Student: The target is the protein TusC from Yersinia pestis: MARKRIAFIFTQGPHGSSAGREGLDALLATSALSEDIGVFFISDGVLQLLPQQQPEKILARNYIATFGVLPLYDVENCYLCERSLQQRGLSKMADWILDVTVLSPADLRRELGTYDVVLTF

The starting antibody Fv, numbered sequentially along each chain, is: VH: QITLKESGPTLVKPTQTLTLTCTFSGFSLNTPGIRVSWIRQPPGKALEWLASISSNDRKRNNPSLKSRLTVTKDTSKNQVVLTMTNMDPVDTATYYCARLLVSRDFLGAFDIWGQGTLVTVSS VL: DIQMTQSPSSLSTSVGDRVTITCRASQDISIYLAWYQQKPGKAPKLLIYAADYLHSGVASRFSGSGSGTDFTFTISSLQPEDVATYFCQQSKKYPLTFGQGTKLEIK

Here is the predicted structure of the unmutated complex.
Amino acid sequence: MARKRIAFIFTQGPHGSSAGREGLDALLATSALSEDIGVFFISDGVLQLLPQQQPEKILARNYIATFGVLPLYDVENCYLCERSLQQRGLSKMADWILDVTVLSPADLRRELGTYDVVLTF
Amino acid sequence: QITLKESGPTLVKPTQTLTLTCTFSGFSLNTPGIRVSWIRQPPGKALEWLASISSNDRKRNNPSLKSRLTVTKDTSKNQVVLTMTNMDPVDTATYYCARLLVSRDFLGAFDIWGQGTLVTVSS
Amino acid sequence: DIQMTQSPSSLSTSVGDRVTITCRASQDISIYLAWYQQKPGKAPKLLIYAADYLHSGVASRFSGSGSGTDFTFTISSLQPEDVATYFCQQSKKYPLTFGQGTKLEIK
Repeated sequence: MARKRIAFIFTQGPHGSSAGREGLDALLATSALSEDIGVFFISDGVLQLLPQQQPEKILARNYIATFGVLPLYDVENCYLCERSLQQRGLSKMADWILDVTVLSPADLRRELGTYDVVLTF
Repeated sequence: QITLKESGPTLVKPTQTLTLTCTFSGFSLNTPGIRVSWIRQPPGKALEWLASISSNDRKRNNPSLKSRLTVTKDTSKNQVVLTMTNMDPVDTATYYCARLLVSRDFLGAFDIWGQGTLVTVSS
Repeated sequence: DIQMTQSPSSLSTSVGDRVTITCRASQDISIYLAWYQQKPGKAPKLLIYAADYLHSGVASRFSGSGSGTDFTFTISSLQPEDVATYFCQQSKKYPLTFGQGTKLEIK
């Protein structure tokens, strides 16, 4: 049986919302059931990957892992929206907490089209 | 009580294939944040991670050895098997089986280790 | 690959002394660091994970600190049973890599 390709889209930033945490929890649980996971950061979601977001995690010590755990779960297909970065004055060459591929909106749409299931947070 | 135990030959000749079995109990590989891993330690030297395997057959091999390593599992027997081809005297080491916790709490630590088995590669 | 470099490579000191061992990563690993104790002829034992969390059953004299590239392991008051080799391990990226170890002895 062919394995499903599942895309997780993150649209919200790290502050004031649990959407990132809830989506990450769902993503990690899904990693046991699917071989192909793609992770997409668009809009405010690109803020999830900025360095130094981890100080809240360290200070709170609430065990909310950042997206930095994704390589340990063998999740390597991570994408940032170039336009979302431009709109927020962020460089695509920033020192992200993950190895990511920065894609134009058109290329993001093309990549998303290769997935069977798409979940948005 | 969580245990892991390594078994297999302790002496292997150069060019032969090494097969080691890790038998574990007290936990299941069906948990998403758990991996079973192989690590080796040459006498007096640093530990080297070799490979890890998870419940959904996700496998990671150390790229320095990737073509020589195969890791497989049999969940009905709680076993993980390491196969390493073309053994050489430099591969002489103690081989450990260990549980890797990749959960958001542990962030990739080996919390339980087997006792290890010394494998000597000599003609 | 991320290299882990420990300092010192060996240390000889007295019972009751404070022991400090450092570990440096070749690139930022956030808090993805664990510390292990290994006694001669024995398997490693996890002491600290996520840079500063004490593993269950580990004595409170052991502690860790640091983030990014520089990490410190401390034994607040050395005990005779602490004679061992200590090493760090990063888990930020595969391949998982270990420090070369610090051999701790009592004078």

Tutor: All structures and binding effects here come from computed models of the complex, not from measurements.

Student: What happens with histidine in place of heavy Arg58?

Tutor: Predicted binding stays about the same. Arginine hydrogen-bonds to the backbone of target Glu35 and rests against Asp74; histidine keeps the Asp74 contact and moves its hydrogen bond there. The pose also shifts, with contacts gained and lost elsewhere. The starting design remains the incumbent, the best so far.

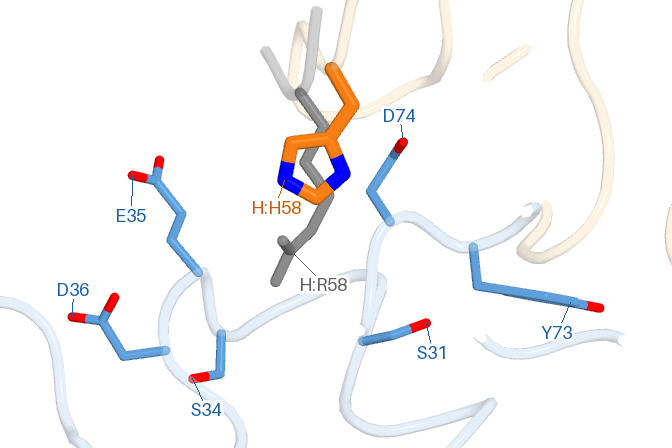
Histidine (orange) in place of heavy Arg58 (gray), with target residues including Glu35 and Asp74 in blue. In every panel, a dashed line is a polar contact in that particular model; the text counts only contacts that most of the models share.

Student: And glutamate in place of heavy Arg104, with tyrosine in place of light Ser30?

Tutor: This pair is predicted to strengthen binding greatly. Heavy Arg104 forms a salt bridge with target Asp25 and touches Leu28 and Ala65, whereas glutamate pairs with target Arg21 and touches Tyr63. Light Ser30 has no steady contact, but tyrosine lies against target Pro51, Gln52 and Ile97 and hydrogen-bonds to the Gln52 backbone. Both the new charge pairing and the ring's reach may help, though their shares cannot be separated. This mutant becomes the incumbent.

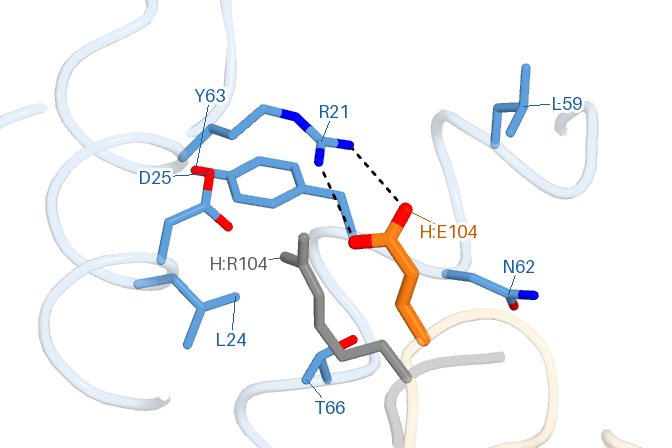
Glutamate in place of heavy Arg104, with target Arg21, Asp25 and Tyr63.

Student: What about tryptophan in place of light Tyr53?

Tutor: It leaves predicted binding essentially unchanged. The tyrosine has no stable partner in the incumbent, while the larger ring reaches target Leu59 and Arg61. Losing the salt bridge between light Lys92 and target Asp99 may offset that. The swap is not kept.

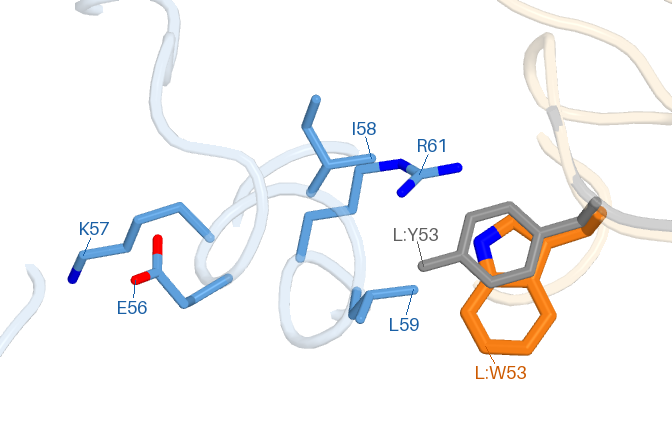
Tryptophan in place of light Tyr53, with target Leu59 and Arg61.

Student: Serine in place of heavy Val102, plus tyrosine in place of heavy Leu107?

Tutor: No real change in binding is predicted, so the incumbent stays. Serine still touches target Leu72 and Tyr73 but lacks valine's backbone hydrogen bond to Tyr73. Tyrosine keeps leucine's contacts with target Ala65 and Val69 and loses Thr66. Heavy Glu104 gives up its salt bridge, but new hydrogen bonds to target Asp74 and Arg3 perhaps compensate.

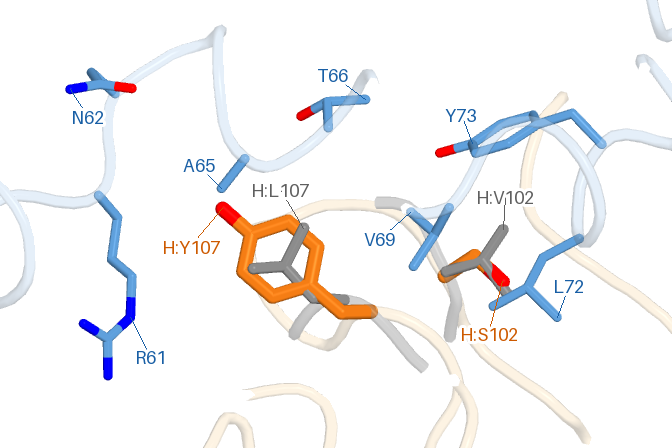
Serine in place of heavy Val102 and tyrosine in place of heavy Leu107, with target Ala65, Val69, Leu72 and Tyr73.

Student: How about serine in place of heavy Asn56 and asparagine in place of light Tyr53?

Tutor: Modelled binding is level with the incumbent's, and neither swap carries forward. Heavy Asn56 hydrogen-bonds to target Ser31 and Ser34 and sits against Ala32; the shorter serine only grazes them. Neighboring heavy Asp57 picks up a backbone hydrogen bond to target Ser34, possibly filling in. Light position 53 has no lasting contact either way.

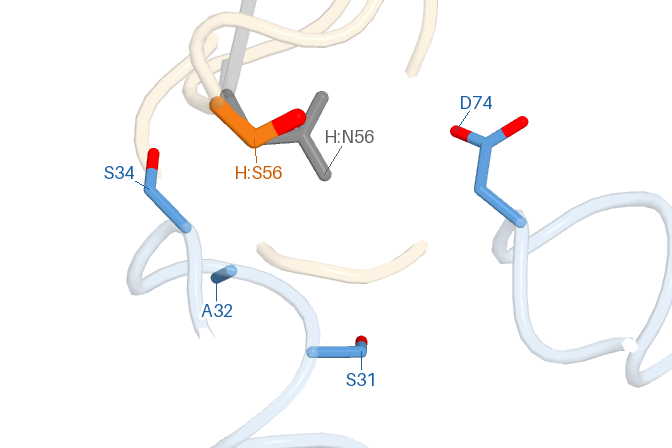
Serine in place of heavy Asn56, with target Ser31, Ala32 and Ser34.

Student: What does lysine in place of heavy Arg60 do?

Tutor: It is predicted neither to strengthen nor to weaken binding. Both side chains form salt bridges with target Asp74 and Glu76, suggesting that either positive group suits this acidic patch. Arginine stays.

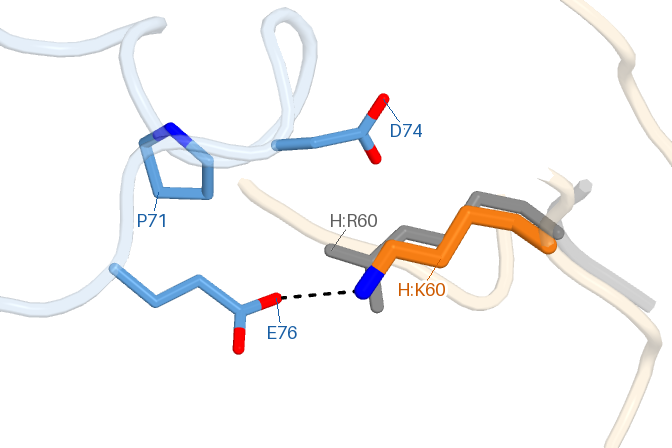
Lysine in place of heavy Arg60, with target Asp74 and Glu76.

Student: And tryptophan in place of light Tyr30?

Tutor: Expected binding hardly moves. Tryptophan preserves the contacts with target Pro51, Gln52 and Ile97, including the hydrogen bond to the Gln52 backbone, and adds Ala65. Either aromatic hydrogen-bond donor seems to serve, and the incumbent keeps tyrosine.

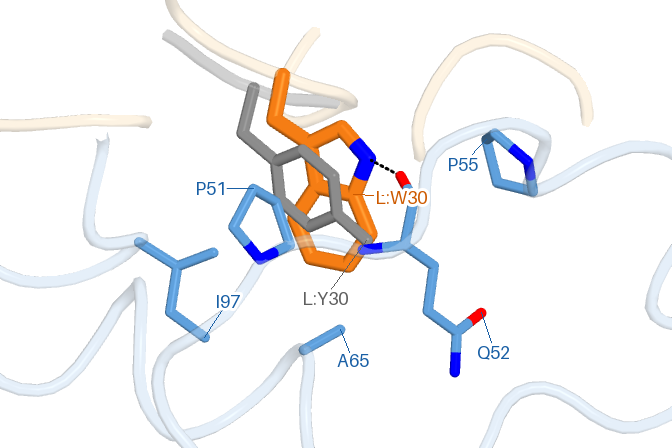
Tryptophan in place of light Tyr30, with target Pro51, Gln52, Ala65 and Ile97.

Student: What about histidine in place of light Ser91?

Tutor: That is predicted to weaken binding slightly, so it is dropped. Both residues merely brush target Val69 and Leu72, so the local contacts do not explain it. The cost may be indirect: salt bridges to target Asp36 and Asp99 disappear, and heavy Glu104 comes near the like-charged target Asp25.

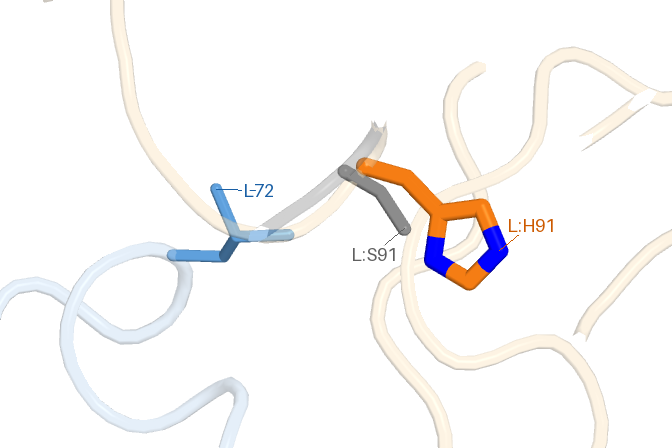
Histidine in place of light Ser91, with target Leu72.

Student: Leucine in place of heavy Pro32?

Tutor: The swap is predicted to strengthen binding, and it joins the incumbent. Proline touches target Leu28 and Ala32, while leucine lies against Leu28 and Ala29. With no contacts changing elsewhere, the likely reason is that the longer, flexible side chain fits this nonpolar helix surface better.

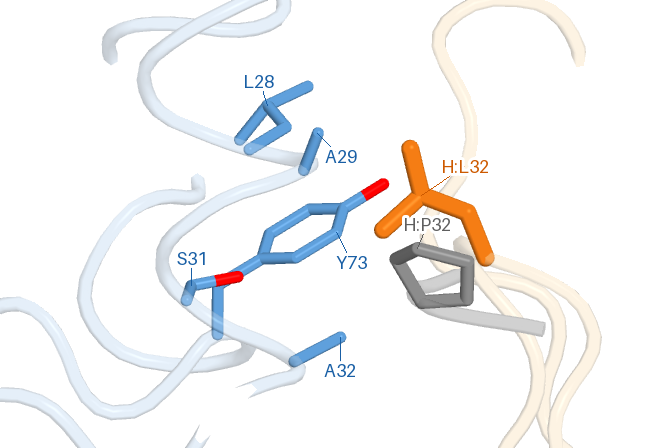
Leucine in place of heavy Pro32, with target Leu28, Ala29 and Ala32.

Student: How does asparagine in place of heavy Arg58 fare?

Tutor: Computed binding is much the same. In this incumbent, arginine forms a salt bridge with target Asp36 but also sits near the positive Arg3. Asparagine sheds both the attraction and the repulsion and hydrogen-bonds to target Asp74, apparently an even trade. The incumbent stands.

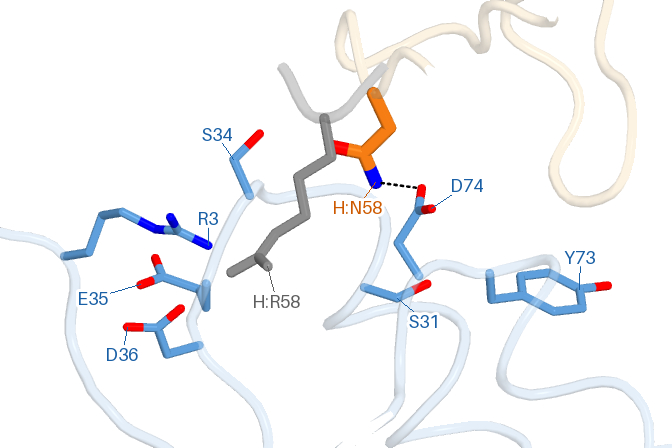
Asparagine in place of heavy Arg58, with target Arg3, Asp36 and Asp74.

Student: And arginine in place of heavy Ser54?

Tutor: It is predicted to strengthen binding slightly, making this mutant the incumbent. Serine scarcely reaches target Asp74. Arginine forms a salt bridge with it, rests against target Tyr73, and hydrogen-bonds to Ser31 and the Tyr73 backbone. The gain may be small because heavy Arg35 loses its own bridge to target Asp74, and light Tyr94 its hydrogen bond to the target Leu72 backbone.

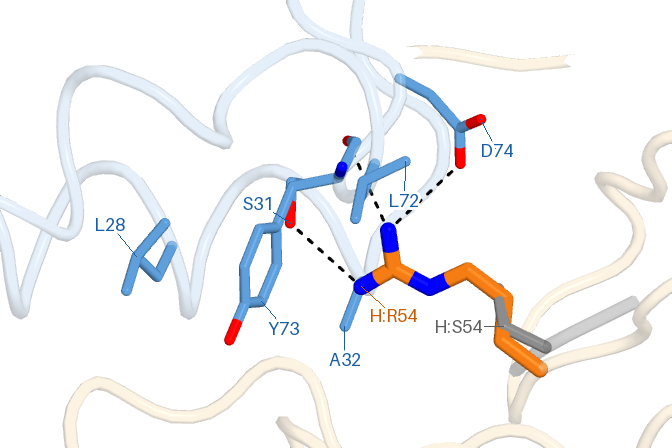
Arginine in place of heavy Ser54, with target Ser31, Tyr73 and Asp74.

Student: What of methionine in place of light Tyr30, with phenylalanine in place of light Tyr94?

Tutor: Together they are predicted to weaken binding, and neither is kept. Methionine still touches target Pro51 and Ile97 but loses the hydrogen bond to the Gln52 backbone. Phenylalanine sits against target Leu72 just as tyrosine does. That points toward light position 30, though the pair does not isolate it.

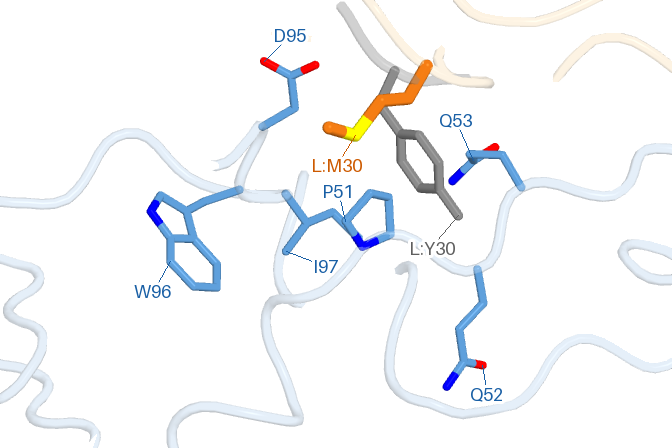
Methionine in place of light Tyr30, with target Pro51, Gln52 and Ile97.

Student: Arginine in place of heavy Asp105, plus leucine in place of light Tyr32?

Tutor: Weaker binding is predicted, so the incumbent holds. Heavy position 105 only skims the target, at Arg61 before and Asn62 after. Light Tyr32 lies against target Ala65, Gly68 and Val69 and hydrogen-bonds to the backbone of the first two. Leucine, lacking a hydroxyl, retains only the packing with Gly68 and Val69. That looks the likelier cause, although both swaps could contribute.

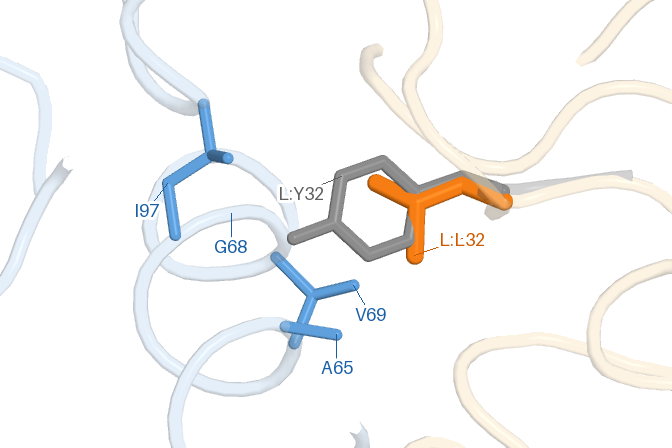
Leucine in place of light Tyr32, with target Ala65, Gly68 and Val69.

Student: What happens with isoleucine in place of heavy Arg54?

Tutor: Isoleucine is predicted to weaken binding. It makes no steady contact, so arginine's links to target Ser31, Tyr73 and Asp74 all vanish. A short, branched, nonpolar side chain seems poorly suited to these polar partners. Arginine stays.

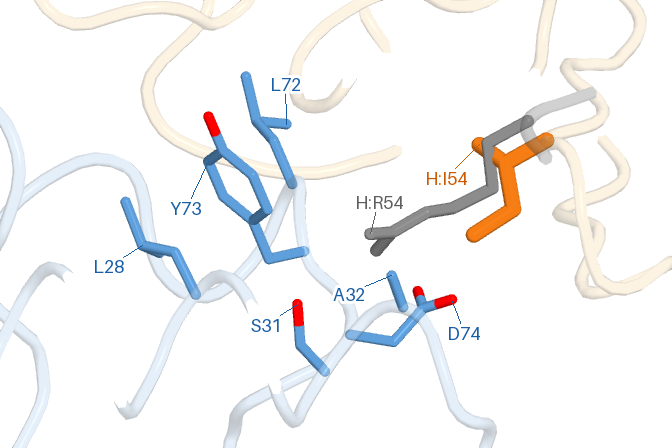
Isoleucine in place of heavy Arg54, with target Ser31, Tyr73 and Asp74.

Student: And serine in place of heavy Asn56, with arginine in place of heavy Asp105?

Tutor: Predicted binding is about equal, leaving the incumbent as it is. Serine keeps the contact with target Ala32 but loses the hydrogen bond to the Ser31 backbone, which heavy Arg54 takes up. Heavy Arg105 leans on target Ile58, where aspartate only grazed Arg61. Its being tolerated here adds to the suspicion that replacing light Tyr32 caused the earlier setback.

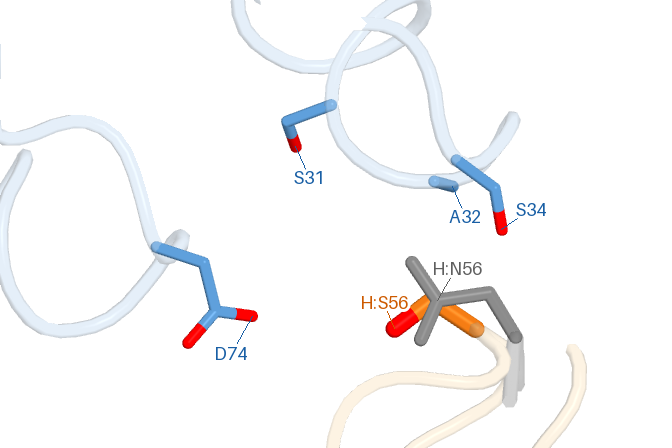
Serine in place of heavy Asn56, with target Ser31 and Ala32.

Student: What about glutamate in place of heavy Val102 and leucine in place of heavy Ser103?

Tutor: These swaps are predicted to weaken binding greatly, and both are discarded. The contacts alone do not explain so large a drop. Glutamate retains valine's packing with target Leu72 and Tyr73 and its backbone hydrogen bond, while leucine engages target Leu28 and Tyr73 where serine made little contact. Burying a charge against nonpolar side chains, close to target Asp74, could be costly, or the leucine could crowd the loop.

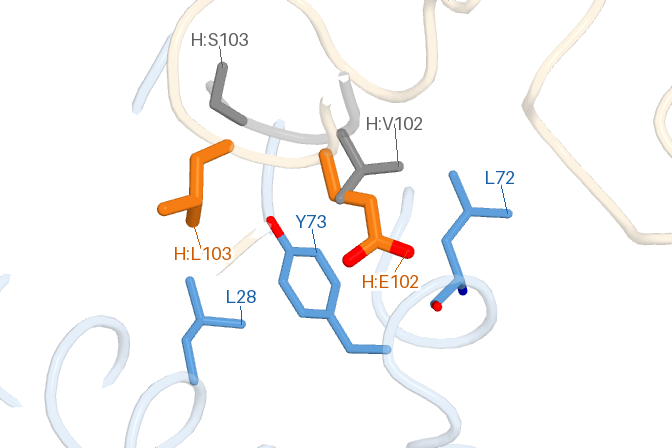
Glutamate in place of heavy Val102 and leucine in place of heavy Ser103, with target Leu28, Leu72 and Tyr73.

Student: Which design comes out best overall?

Tutor: The one carrying heavy Leu32, Arg54 and Glu104 with light Tyr30, which is predicted to bind far more strongly than the start: VH: QITLKESGPTLVKPTQTLTLTCTFSGFSLNTLGIRVSWIRQPPGKALEWLASIRSNDRKRNNPSLKSRLTVTKDTSKNQVVLTMTNMDPVDTATYYCARLLVSEDFLGAFDIWGQGTLVTVSS VL: DIQMTQSPSSLSTSVGDRVTITCRASQDIYIYLAWYQQKPGKAPKLLIYAADYLHSGVASRFSGSGSGTDFTFTISSLQPEDVATYFCQQSKKYPLTFGQGTKLEIK

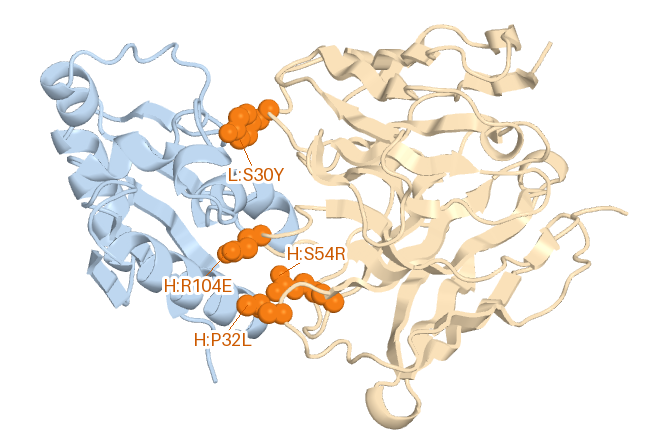
The whole final complex, with the target pale blue, the binder pale orange and side chains that differ from the start as orange spheres.

Student: So what does this target want from a binder?

Tutor: The predictions favor nonpolar side chains along its helices: heavy Leu32 on target Leu28 and Ala29, heavy Val102 on target Leu72 and Tyr73, and heavy Leu107 on target Ala65 and Val69, although serine and tyrosine together are tolerated at the last two positions. They favor complementary charges nearby, with arginine at heavy 54 and arginine or lysine at heavy 60 facing target Asp74, and probably glutamate at heavy 104 facing target Arg21. On the light chain, they favor aromatic residues that hydrogen-bond to the target backbone: tyrosine or tryptophan at 30 and tyrosine at 32.

Heavy 56 and 58 and light 53 appear forgiving. The models argue against isoleucine at heavy 54 and, mildly, histidine at light 91. On the less certain evidence of paired swaps, they also discourage aliphatic replacements for light Tyr30 or Tyr32, and especially glutamate at heavy 102 alongside leucine at heavy 103.